# Shaping a nanobody against a DUF3783 domain-containing protein

A phenylalanine on a β-strand marks this site on the target, a DUF3783 domain-containing protein from core chlorophytes. The starting nanobody's third binding loop, CDR3, both packs against it and hydrogen-bonds to its backbone. Every structure and binding outcome here is computed, and none has been measured.

Target sequence: MVRIDTDSSGGLGGTTENVFGPLAVLVVGFLPEEYQAFRAMMVDIEADMVKVVPCSKALLAGSLQQAMESEYPQYEQPPLGQRRALFLSGMYGSEVVELIAAYREAGLPPCAFAAAVPNNWQRNVKELSEAVWRDHAAMMAKQQQQPGGIEDSY

Starting nanobody: DVQLVESGGGLVQAGGSLRLSCAASGFTIIDYITYWGRQAPGKGREWVSGIAAGSDGTAYASSVKGRFTISRDNAKNTLYLQMNNLKPEDTALYYCVKVDRLIGPNTGLIITDLYWGQGTQVTVSS

The two are predicted to dock like this:
Amino acid sequence: MVRIDTDSSGGLGGTTENVFGPLAVLVVGFLPEEYQAFRAMMVDIEADMVKVVPCSKALLAGSLQQAMESEYPQYEQPPLGQRRALFLSGMYGSEVVELIAAYREAGLPPCAFAAAVPNNWQRNVKELSEAVWRDHAAMMAKQQQQPGGIEDSY
Amino acid sequence: DVQLVESGGGLVQAGGSLRLSCAASGFTIIDYITYWGRQAPGKGREWVSGIAAGSDGTAYASSVKGRFTISRDNAKNTLYLQMNNLKPEDTALYYCVKVDRLIGPNTGLIITDLYWGQGTQVTVSS
């Protein structure tokens, strides 16, 4: 991932895309080899400026903000049954698309993707991850009925 | 109806250039993230380059950075990929994608609906 020159451009088209939170990714529910593969993918797309935060048991108990602002987090194997989720913070839309595409091309296991937004910033990480997965499962069921996009009703 | 029609592919010698076009209909191209992907024979799909909604923000895969340039003409509702210094490993079916990216306001769930073109073949000979 190459940081594009956007914020200094002002009126050149960068002003319609709001960026929330610090430039970071919270990695929830990844086994050691999965986490290592994700880290390798981030290097391969040149996203080494993005802070990668492995979600420990302690971080699960805190807020999304606390996790995203964590300094020097240490990898810890997730609790049994913790579903995989990636929380993306501080990224432009093109960077989000690049990351998700690279994730899928790397053959990494399925996960839910979520952005840091004002309404989830103070939410508990464990509770938020469960809520994201419920919404993700609902959307996956809908997409299987209407693959390829927008509903065709008139 | 959303439609994406790619053109401009063909056979070119290594070191050559091509300009791909993706004519969009059924939506206004500036309002959505759009990108070019490619698929070489016997390989998975590779993200190549994307352009942001509502801005000129662009991103490139490391394999094409400095050689390829994505652009958009909003008046023609068309996405472009200028490909310079082509290499045999650039041989692939190139397709454009519209991303309907939604972010749930409460959980932040990223919802992506992808709309694909049929693609245009690029073949680079040595």
């Amino acid at each position: 991932m190459v940081r594009i020159d956007t914020d200094s451009s002002g009126g050149l088209g960068g002003t319609t895309e709001n960026v929330f939170g610090p430039l970071a990714v919270l990695v929830v529910g990844f086994l050691p080899e999965e986490y290592q593969a994700f880290r390798a993918m981030m290097v391969d797309i040149e996203a080494d400026m993005v802070k990668v935060v492995p979600c420990s048991k302690a971080l699960l108990a805190g807020s999304l903000q606390q996790a995203m602002e964590s300094e020097y987090p240490q990898y810890e194997q997730p609790p049994l049954g913790q579903r995989r989720a990636l929380f993306l913070s501080g990224m432009y839309g093109s960077e989000v698309v690049e990351l998700i595409a690279a994730y899928r091309e790397a053959g990494l296991p399925p996960c839910a993707f979520a952005a840091a937004v004002p309404n989830n910033w103070q939410r508990n990480v464990k509770e938020l991850s469960e809520a994201v997965w419920r919404d993700h499962a609902a959307m996956m069921a809908k997409q299987q009925q209407q693959p390829g996009g927008i509903e065709d009703s008139y | 109806d959303v439609q994406l029609v790619e053109s401009g592919g063909g056979l070119v010698q290594a070191g050559g250039s091509l300009r791909l076009s993706c004519a969009a209909s059924g939506f206004t191209i500036i309002d959505y993230i759009t990108y070019w992907g490619r698929q070489a024979p016997g390989k998975g799909r590779e993200w190549v380059s994307g352009i942001a909604a509502g801005s000129d923000g662009t991103a490139y895969a490391s394999s094409v950075k400095g050689r390829f340039t994505i652009s958009r003409d909003n008046a023609k509702n068309t996405l472009y990929l200028q490909m310079n210094n082509l290499k045999p490993e650039d041989t692939a079916l190139y397709y454009c994608v519209k991303v309907d990216r939604l972010i749930g306001p409460n959980t932040g769930l990223i919802i992506t609906d992808l709309y694909w073109g049929q693609g245009t073949q690029v073949t680079v000979s040595s």

Numbering runs sequentially along each chain and follows no antibody scheme. All mutations are in the nanobody, and each trial builds on the running best, initially the starting design.

## The CDR3 strand and its surroundings

Trial 1 changes threonine 58 to methionine, leucine 109 to arginine and isoleucine 110 to tyrosine. Thr58 grazes target Ile4, Leu109 rests on target Asp135 and His136, and Ile110 covers target Phe113 through Ala115 while pairing backbones with Phe113. Checked in silico, this looks like a downgrade. No reliable pose emerges, perhaps because a charge and a bulky ring disturb the packing along the strand.

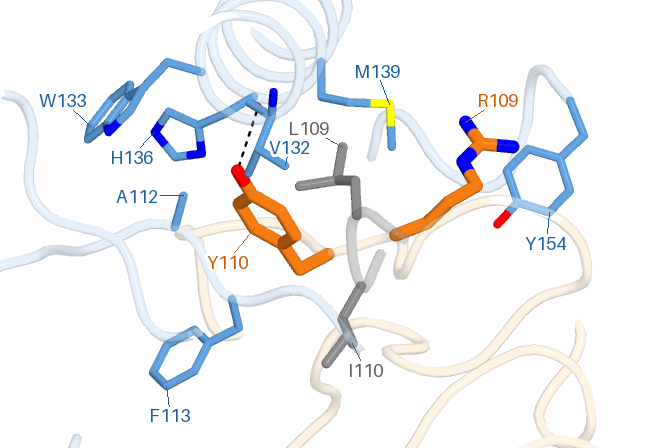
Isoleucine 110 to tyrosine and leucine 109 to arginine near target Phe113 and His136, with old side chains gray, new ones orange and target residues blue. Here and below, any dashes link polar atoms that lie close in one sampled model; only those that persist from model to model count as bonds in the text.

Trial 2 changes serine 55 to aspartate in CDR2, where the serine brushes target Gly13 and Gly14. Following this mutation, predicted binding is essentially unaltered, so serine stays. The aspartate only skims target Ser8, suggesting that this edge tolerates a charge without rewarding it here.

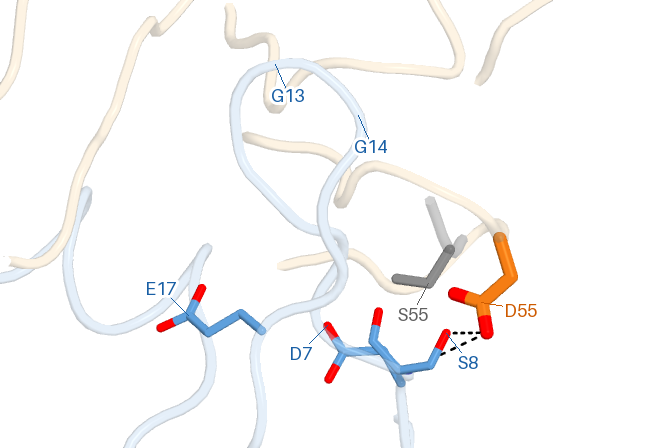
Serine 55 to aspartate near target Ser8, Gly13 and Gly14.

Trial 3 changes valine 99 to methionine at the base of CDR3, in light contact with target Val97. The variant is predicted to perform worse than the running best. It cannot be placed with confidence, and the longer side chain may crowd a space suited to compact valine.

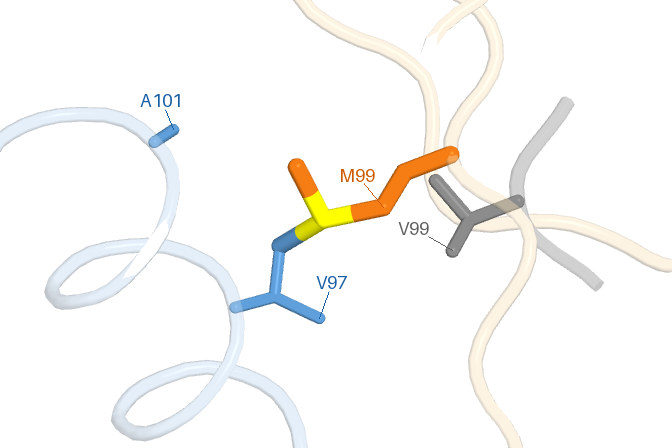
Valine 99 to methionine near target Val97 and Ala101.

## The CDR3 turn

Trial 4 combines glycine 54 to phenylalanine, alanine 59 to isoleucine and threonine 107 to lysine. In CDR2, Gly54 has no steady partner and Ala59 grazes target Ile4, Ser94 and Glu98. Thr107 lies against target Ala131 and Val132 and hydrogen-bonds to Asp135 and, through its backbone, Asn120. In the computational screen, the set is predicted to weaken binding. The pose is uncertain, though lysine plausibly overfills the threonine's niche.

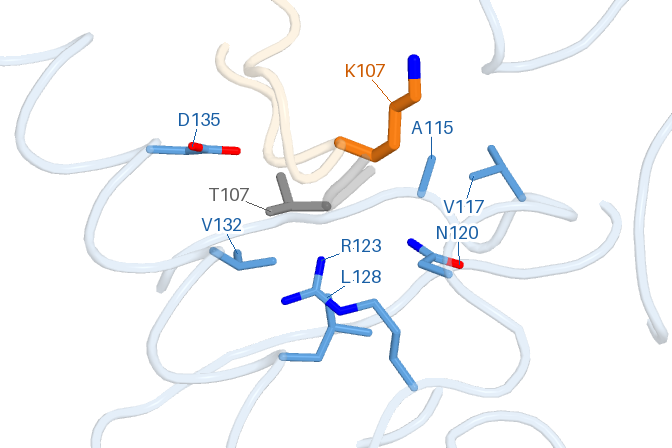
Threonine 107 to lysine near target Asn120, Val132 and Asp135.

Trial 5 changes that same threonine 107 to valine, with tyrosine 35 to methionine and aspartate 56 to lysine. Tyr35 in CDR1 brushes target Val97, while Asp56 makes no lasting contact. These mutations leave the nanobody a weaker predicted binder, without a dependable pose. Valine keeps threonine's shape but lacks the hydroxyl for target Asp135, a possible cost that cannot be separated from the other mutations.

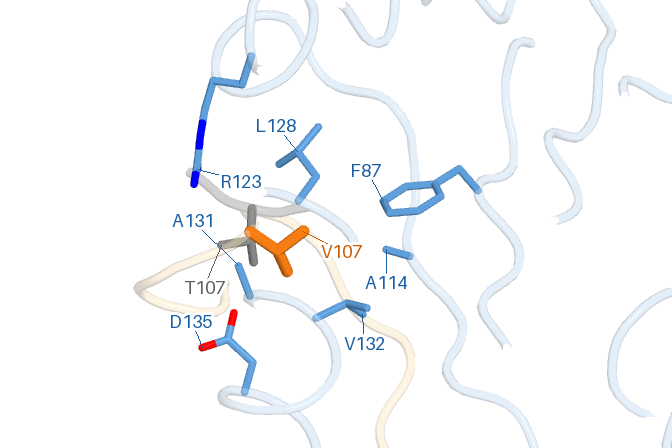
Threonine 107 to valine near target Ala131, Val132 and Asp135.

Trial 6 changes serine 55 to threonine at the CDR2 edge, glycine 104 to tyrosine and glycine 108 to glutamate. Gly104 skims target Val117, and Gly108 pairs backbones with target Ala115. Under these mutations, computed affinity goes down. No convincing complex forms, possibly because large side chains keep the turn from approaching the strand.

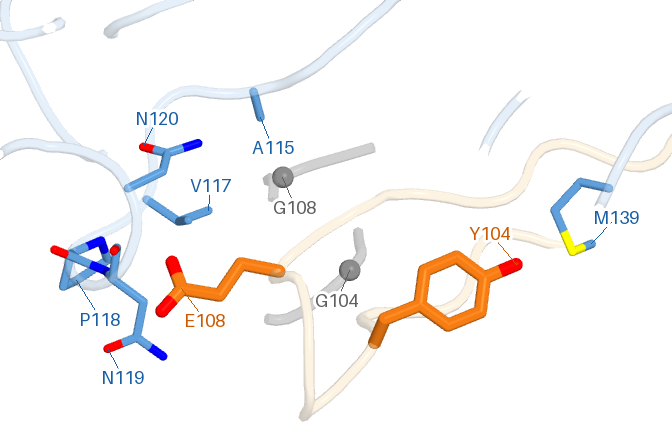
Glycine 108 to glutamate and glycine 104 to tyrosine, laid onto the earlier pose near target Ala115 and Val117.

Trial 7 changes arginine 101 to asparagine, glycine 108 to alanine and leucine 109 to asparagine. Arg101 forms a salt bridge with target Glu17, Gly108 bonds to target Ala115, and Leu109 leans on target Asp135 and His136. In silico, this looks like a step down. The pose is unresolved, but losing both a charge pair and a hydrophobic side chain could account for the result.

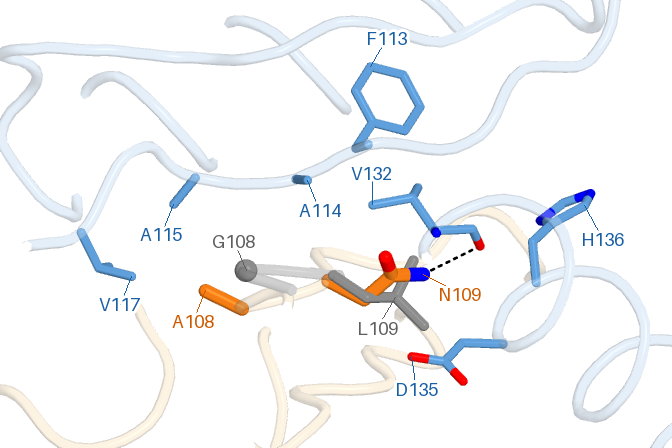
Leucine 109 to asparagine and glycine 108 to alanine near target Ala115, Asp135 and His136.

## Along CDR3, between strand and helices

Trial 8 changes isoleucine 111 to leucine, threonine 112 to serine and tyrosine 115 to histidine. Ile111 sits on target Met139, the Thr112 backbone bonds to target Gln143, and Tyr115 grazes target Gly149. Following these mutations, modelled binding is reduced. With no trustworthy pose, the contacts cannot explain why such modest substitutions hurt.

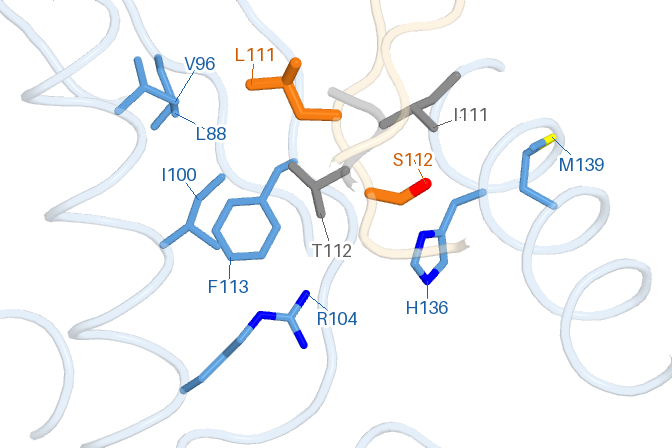
Isoleucine 111 to leucine and threonine 112 to serine near target Ile100, Phe113 and Met139.

Trial 9 joins serine 55 to aspartate at the CDR2 edge with asparagine 106 to glycine and isoleucine 110 to leucine. The Asn106 backbone bonds to target Arg123, and Ile110 lies along the Phe113 strand. The variant is expected to bind less well than the running best. Its placement is unreliable. One suspect is the loss of isoleucine's β-branching, which favors strand geometry.

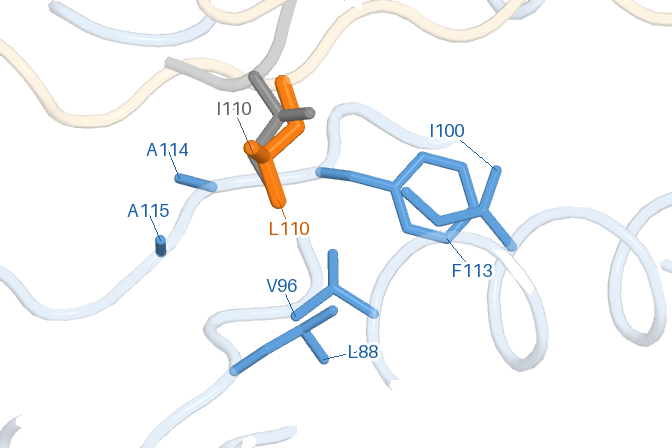
Isoleucine 110 to leucine near target Leu88, Val96 and Phe113.

Trial 10 changes aspartate 56 to phenylalanine, aspartate 100 to threonine and asparagine 106 to aspartate. Only Asn106 has a steady partner, target Arg123. The screen predicts roughly unchanged binding, and the set is not kept. The pose shifts, leaving Asp106 loosely against target Val117, Asn119, Asn120 and Arg123. The other new residues still lack steady contacts, which may explain their tolerance.

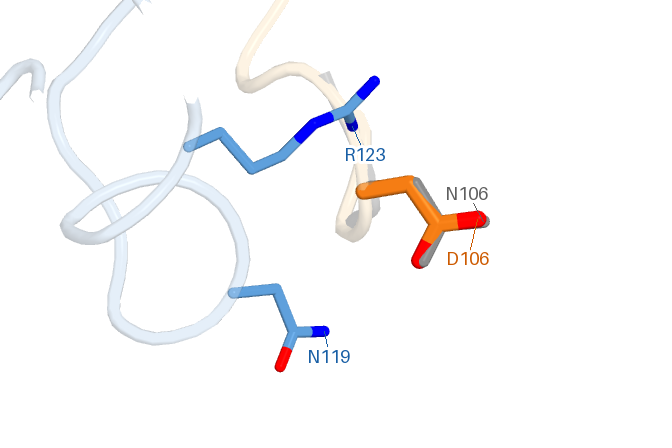
Asparagine 106 to aspartate near target Asn119 and Arg123.

Trial 11 changes leucine 114 to isoleucine, where the leucine just reaches target Gly148. This leaves an about equally good predicted binder, so leucine stays. In a shifted pose, Ile114 meets target Val97, apparently for no net gain.

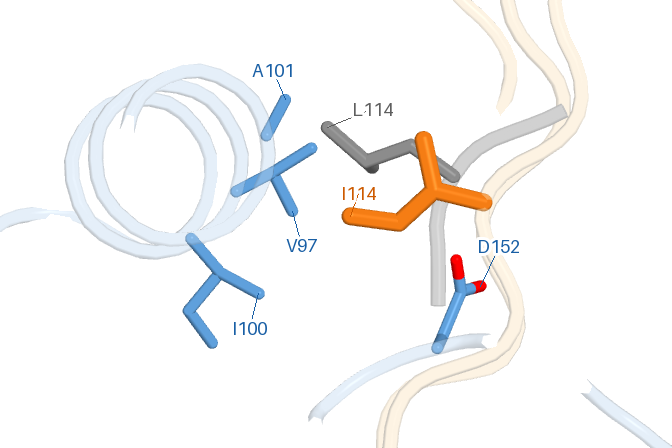
Leucine 114 to isoleucine near target Val97 and Ile100, with the old binder laid onto the new pose.

Trial 12 changes threonine 112 to leucine. The threonine engages target Gln143 through its backbone. Under this mutation, predicted affinity goes up, and the variant becomes the running best. Leu112 nestles against target Val97 and Ile100, a hydrophobic helix face that probably suits leucine better than a small polar side chain.

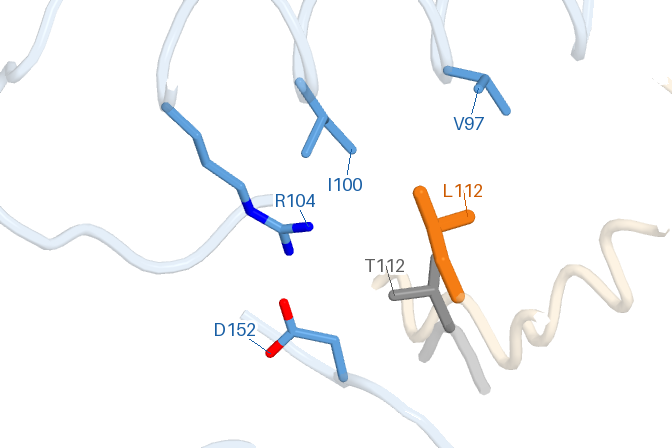
Threonine 112 to leucine near target Val97 and Ile100.

Trial 13, now carrying Leu112, changes isoleucine 103 to proline. The isoleucine contacts target Leu12 and Ala115. Checked in silico, the mutation looks like a downgrade. No clear pose remains, and proline likely sacrifices packing while constraining the loop's backbone.

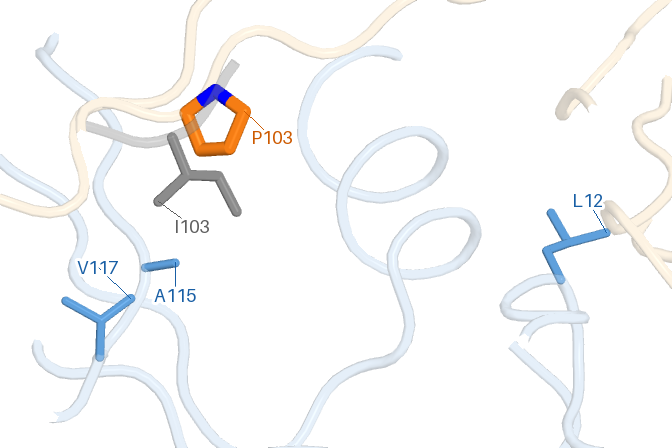
Isoleucine 103 to proline near target Leu12, Ala115 and Val117.

## The target's tail and the rim of the site

Trial 14 changes tyrosine 115 to proline, where the tyrosine rests on target Gly149. Following the mutation, predicted binding is reduced. The pose shifts, and Pro115 only skims target Gly148 through Ile150. Binder Trp47 and Ile110 gain packing on target Val97 and Ile100 respectively, but binder Tyr35 and Val99 lose Val97, seemingly a poor exchange.

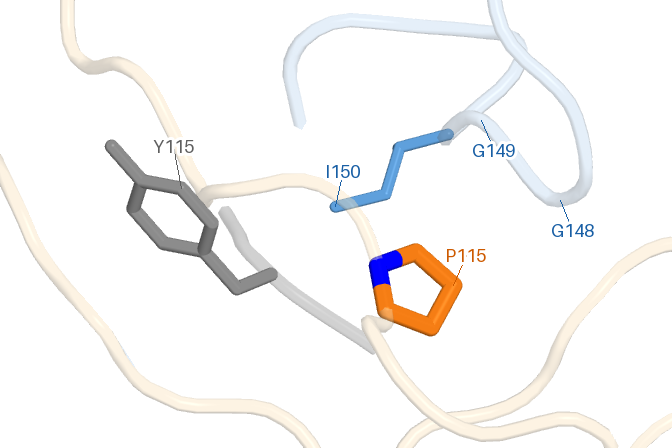
Tyrosine 115 to proline near target Gly148, Gly149 and Ile150, with the old binder laid onto the new pose.

Trial 15 combines serine 55 to aspartate, proline 105 to glutamate and asparagine 106 to glycine. Ser55 now has no steady contact, while the Pro105 and Asn106 backbones bond to target Asn119 and Arg123. The variant is predicted to outperform the running best and replaces it. Both backbone bonds persist, Asp55 brushes target Gly14 and Thr16, and binder Arg101 regains its salt bridge with target Glu17. A more flexible turn may settle better, though no mutation is isolated. Asp55 and Gly106 also appear in trial 9, adding to the suspicion of Leu110 there.

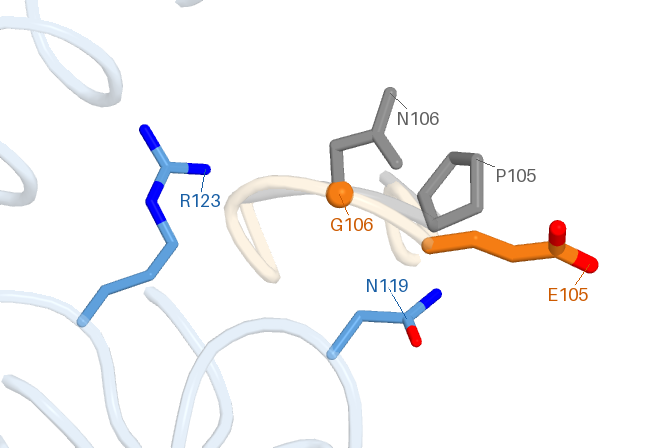
Asparagine 106 to glycine and proline 105 to glutamate near target Asn119 and Arg123.

Trial 16 changes leucine 109 to phenylalanine, isoleucine 111 to arginine and leucine 114 to glutamate. Leu109 lies on target Asp135 and His136, Ile111 on target Met139, and Leu114 grazes target Arg104, Ile150 and Glu151. The screen predicts much stronger binding, and all three are carried forward.

Phe109 keeps the leucine's partners and adds target Met139, while Arg111 lies against target Met139 and Ser153. Glu114 forms a salt bridge with target Arg104, pairs backbones with Asp152 and packs against Tyr154. Elsewhere, binder Lys65 gains a salt bridge to target Glu46, and binder Thr107 loses its packing on target Val132. Broader packing, matched charges and a hold on the tail probably act together.

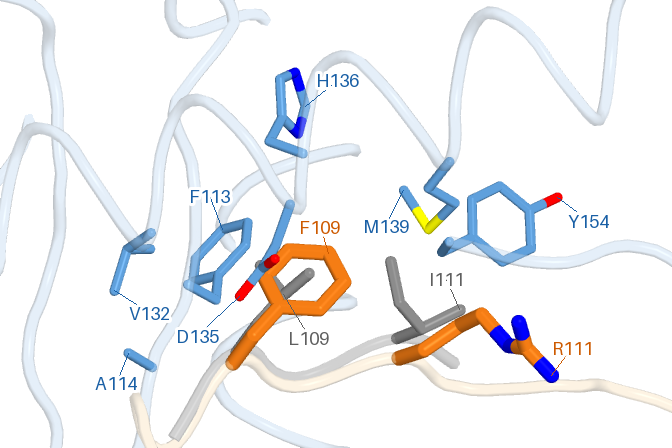
Leucine 109 to phenylalanine and isoleucine 111 to arginine near target Asp135, His136 and Met139.

Trial 17 changes glycine 54 to leucine, glycine 104 to aspartate and tyrosine 115 to phenylalanine. Gly54 lacks a steady partner, Gly104 brushes target Val117, and Tyr115 now rests on target Glu151. The nanobody is left a comparable predicted binder, and the running best stands. Leu54 finds no partner, and Phe115 retains Glu151, suggesting that the ring suffices. Asp104 approaches the like-charged target Asp135 without an evident net penalty.

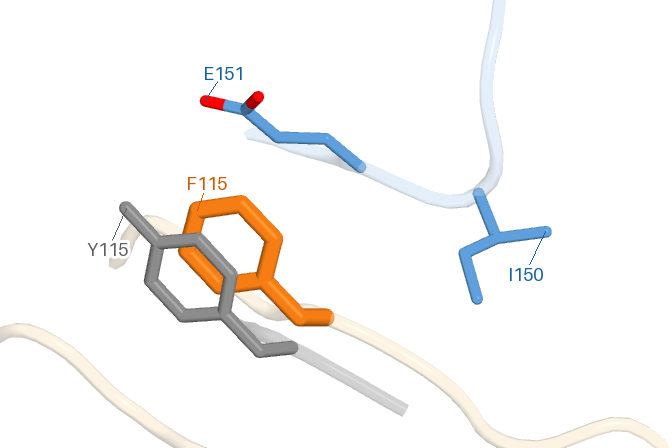
Tyrosine 115 to phenylalanine near target Ile150 and Glu151.

Trial 18 changes glycine 104 to serine, leucine 112 to histidine and glutamate 114 to aspartate. Gly104 skims target Val117, Leu112 covers target Val97 and Ile100 and pairs backbones with Tyr154, and Glu114 holds target Arg104, Asp152 and Tyr154. Under these mutations, computed affinity goes down sharply.

Ser104 still skims Val117. His112 hydrogen-bonds to target Arg104 and Asp114 keeps the salt bridge, but their predecessors' packing and backbone pairing disappear. Binder Phe109 gains target Val132, yet binder Arg111 nears the like-charged target Lys142, and binder Ile33, Thr107 and Ile110 lose interactions. Releasing both the hydrophobic patch and the tail is the likeliest cause.

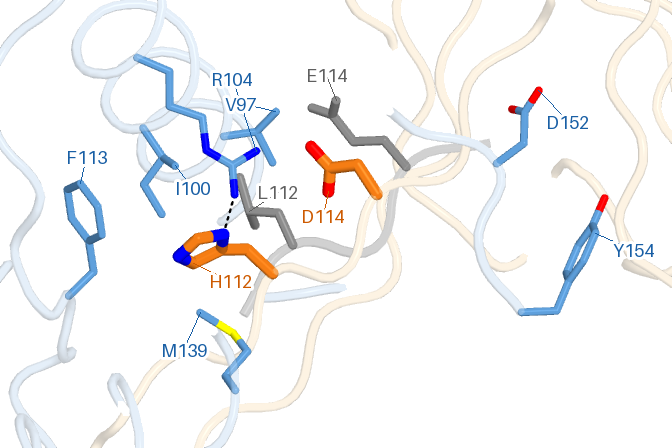
Leucine 112 to histidine and glutamate 114 to aspartate near target Val97, Ile100, Arg104 and Tyr154.

## The interface as a whole

The overall best is the trial 16 design, predicted to bind far better than the start, with a confidently modelled interface. It carries Asp55, Glu105, Gly106, Phe109, Arg111, Leu112 and Glu114.

Final nanobody: DVQLVESGGGLVQAGGSLRLSCAASGFTIIDYITYWGRQAPGKGREWVSGIAAGDDGTAYASSVKGRFTISRDNAKNTLYLQMNNLKPEDTALYYCVKVDRLIGEGTGFIRLDEYWGQGTQVTVSS

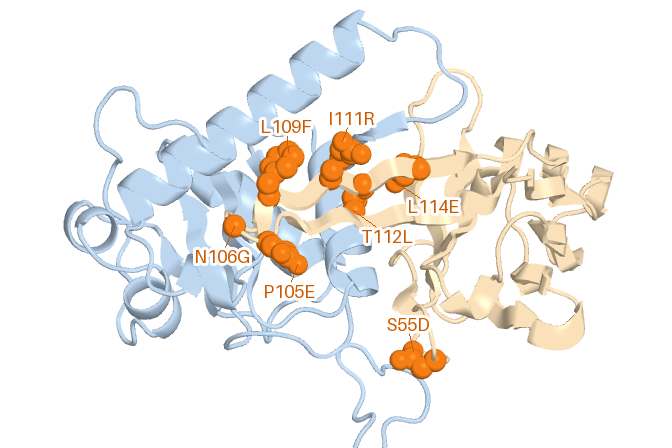
The final complex, with the target pale blue, the binder pale orange and side chains that differ from the start as orange spheres.

The predictions favor a CDR3 that pairs backbones with both the target's Phe113 strand and its tail. Along the strand, they favor glycine at binder position 108 and β-branched isoleucine at 110, supported by Thr107's hydroxyl toward target Asp135 and Arg101's charge toward target Glu17. The best-scoring combination adds an aromatic ring at 109, a long side chain at 111, leucine at 112 for target Val97 and Ile100, and glutamate at 114 to span target Arg104 and the tail.

Binder positions 54 to 56 and 104 to 106 appear more accommodating. The predictions disfavor methionine at 99 and proline at 103 or 115. Less directly, since the evidence comes from combined mutations, they also argue against replacing Thr107, Gly108 or Ile110, or putting polar side chains at 109 or 112.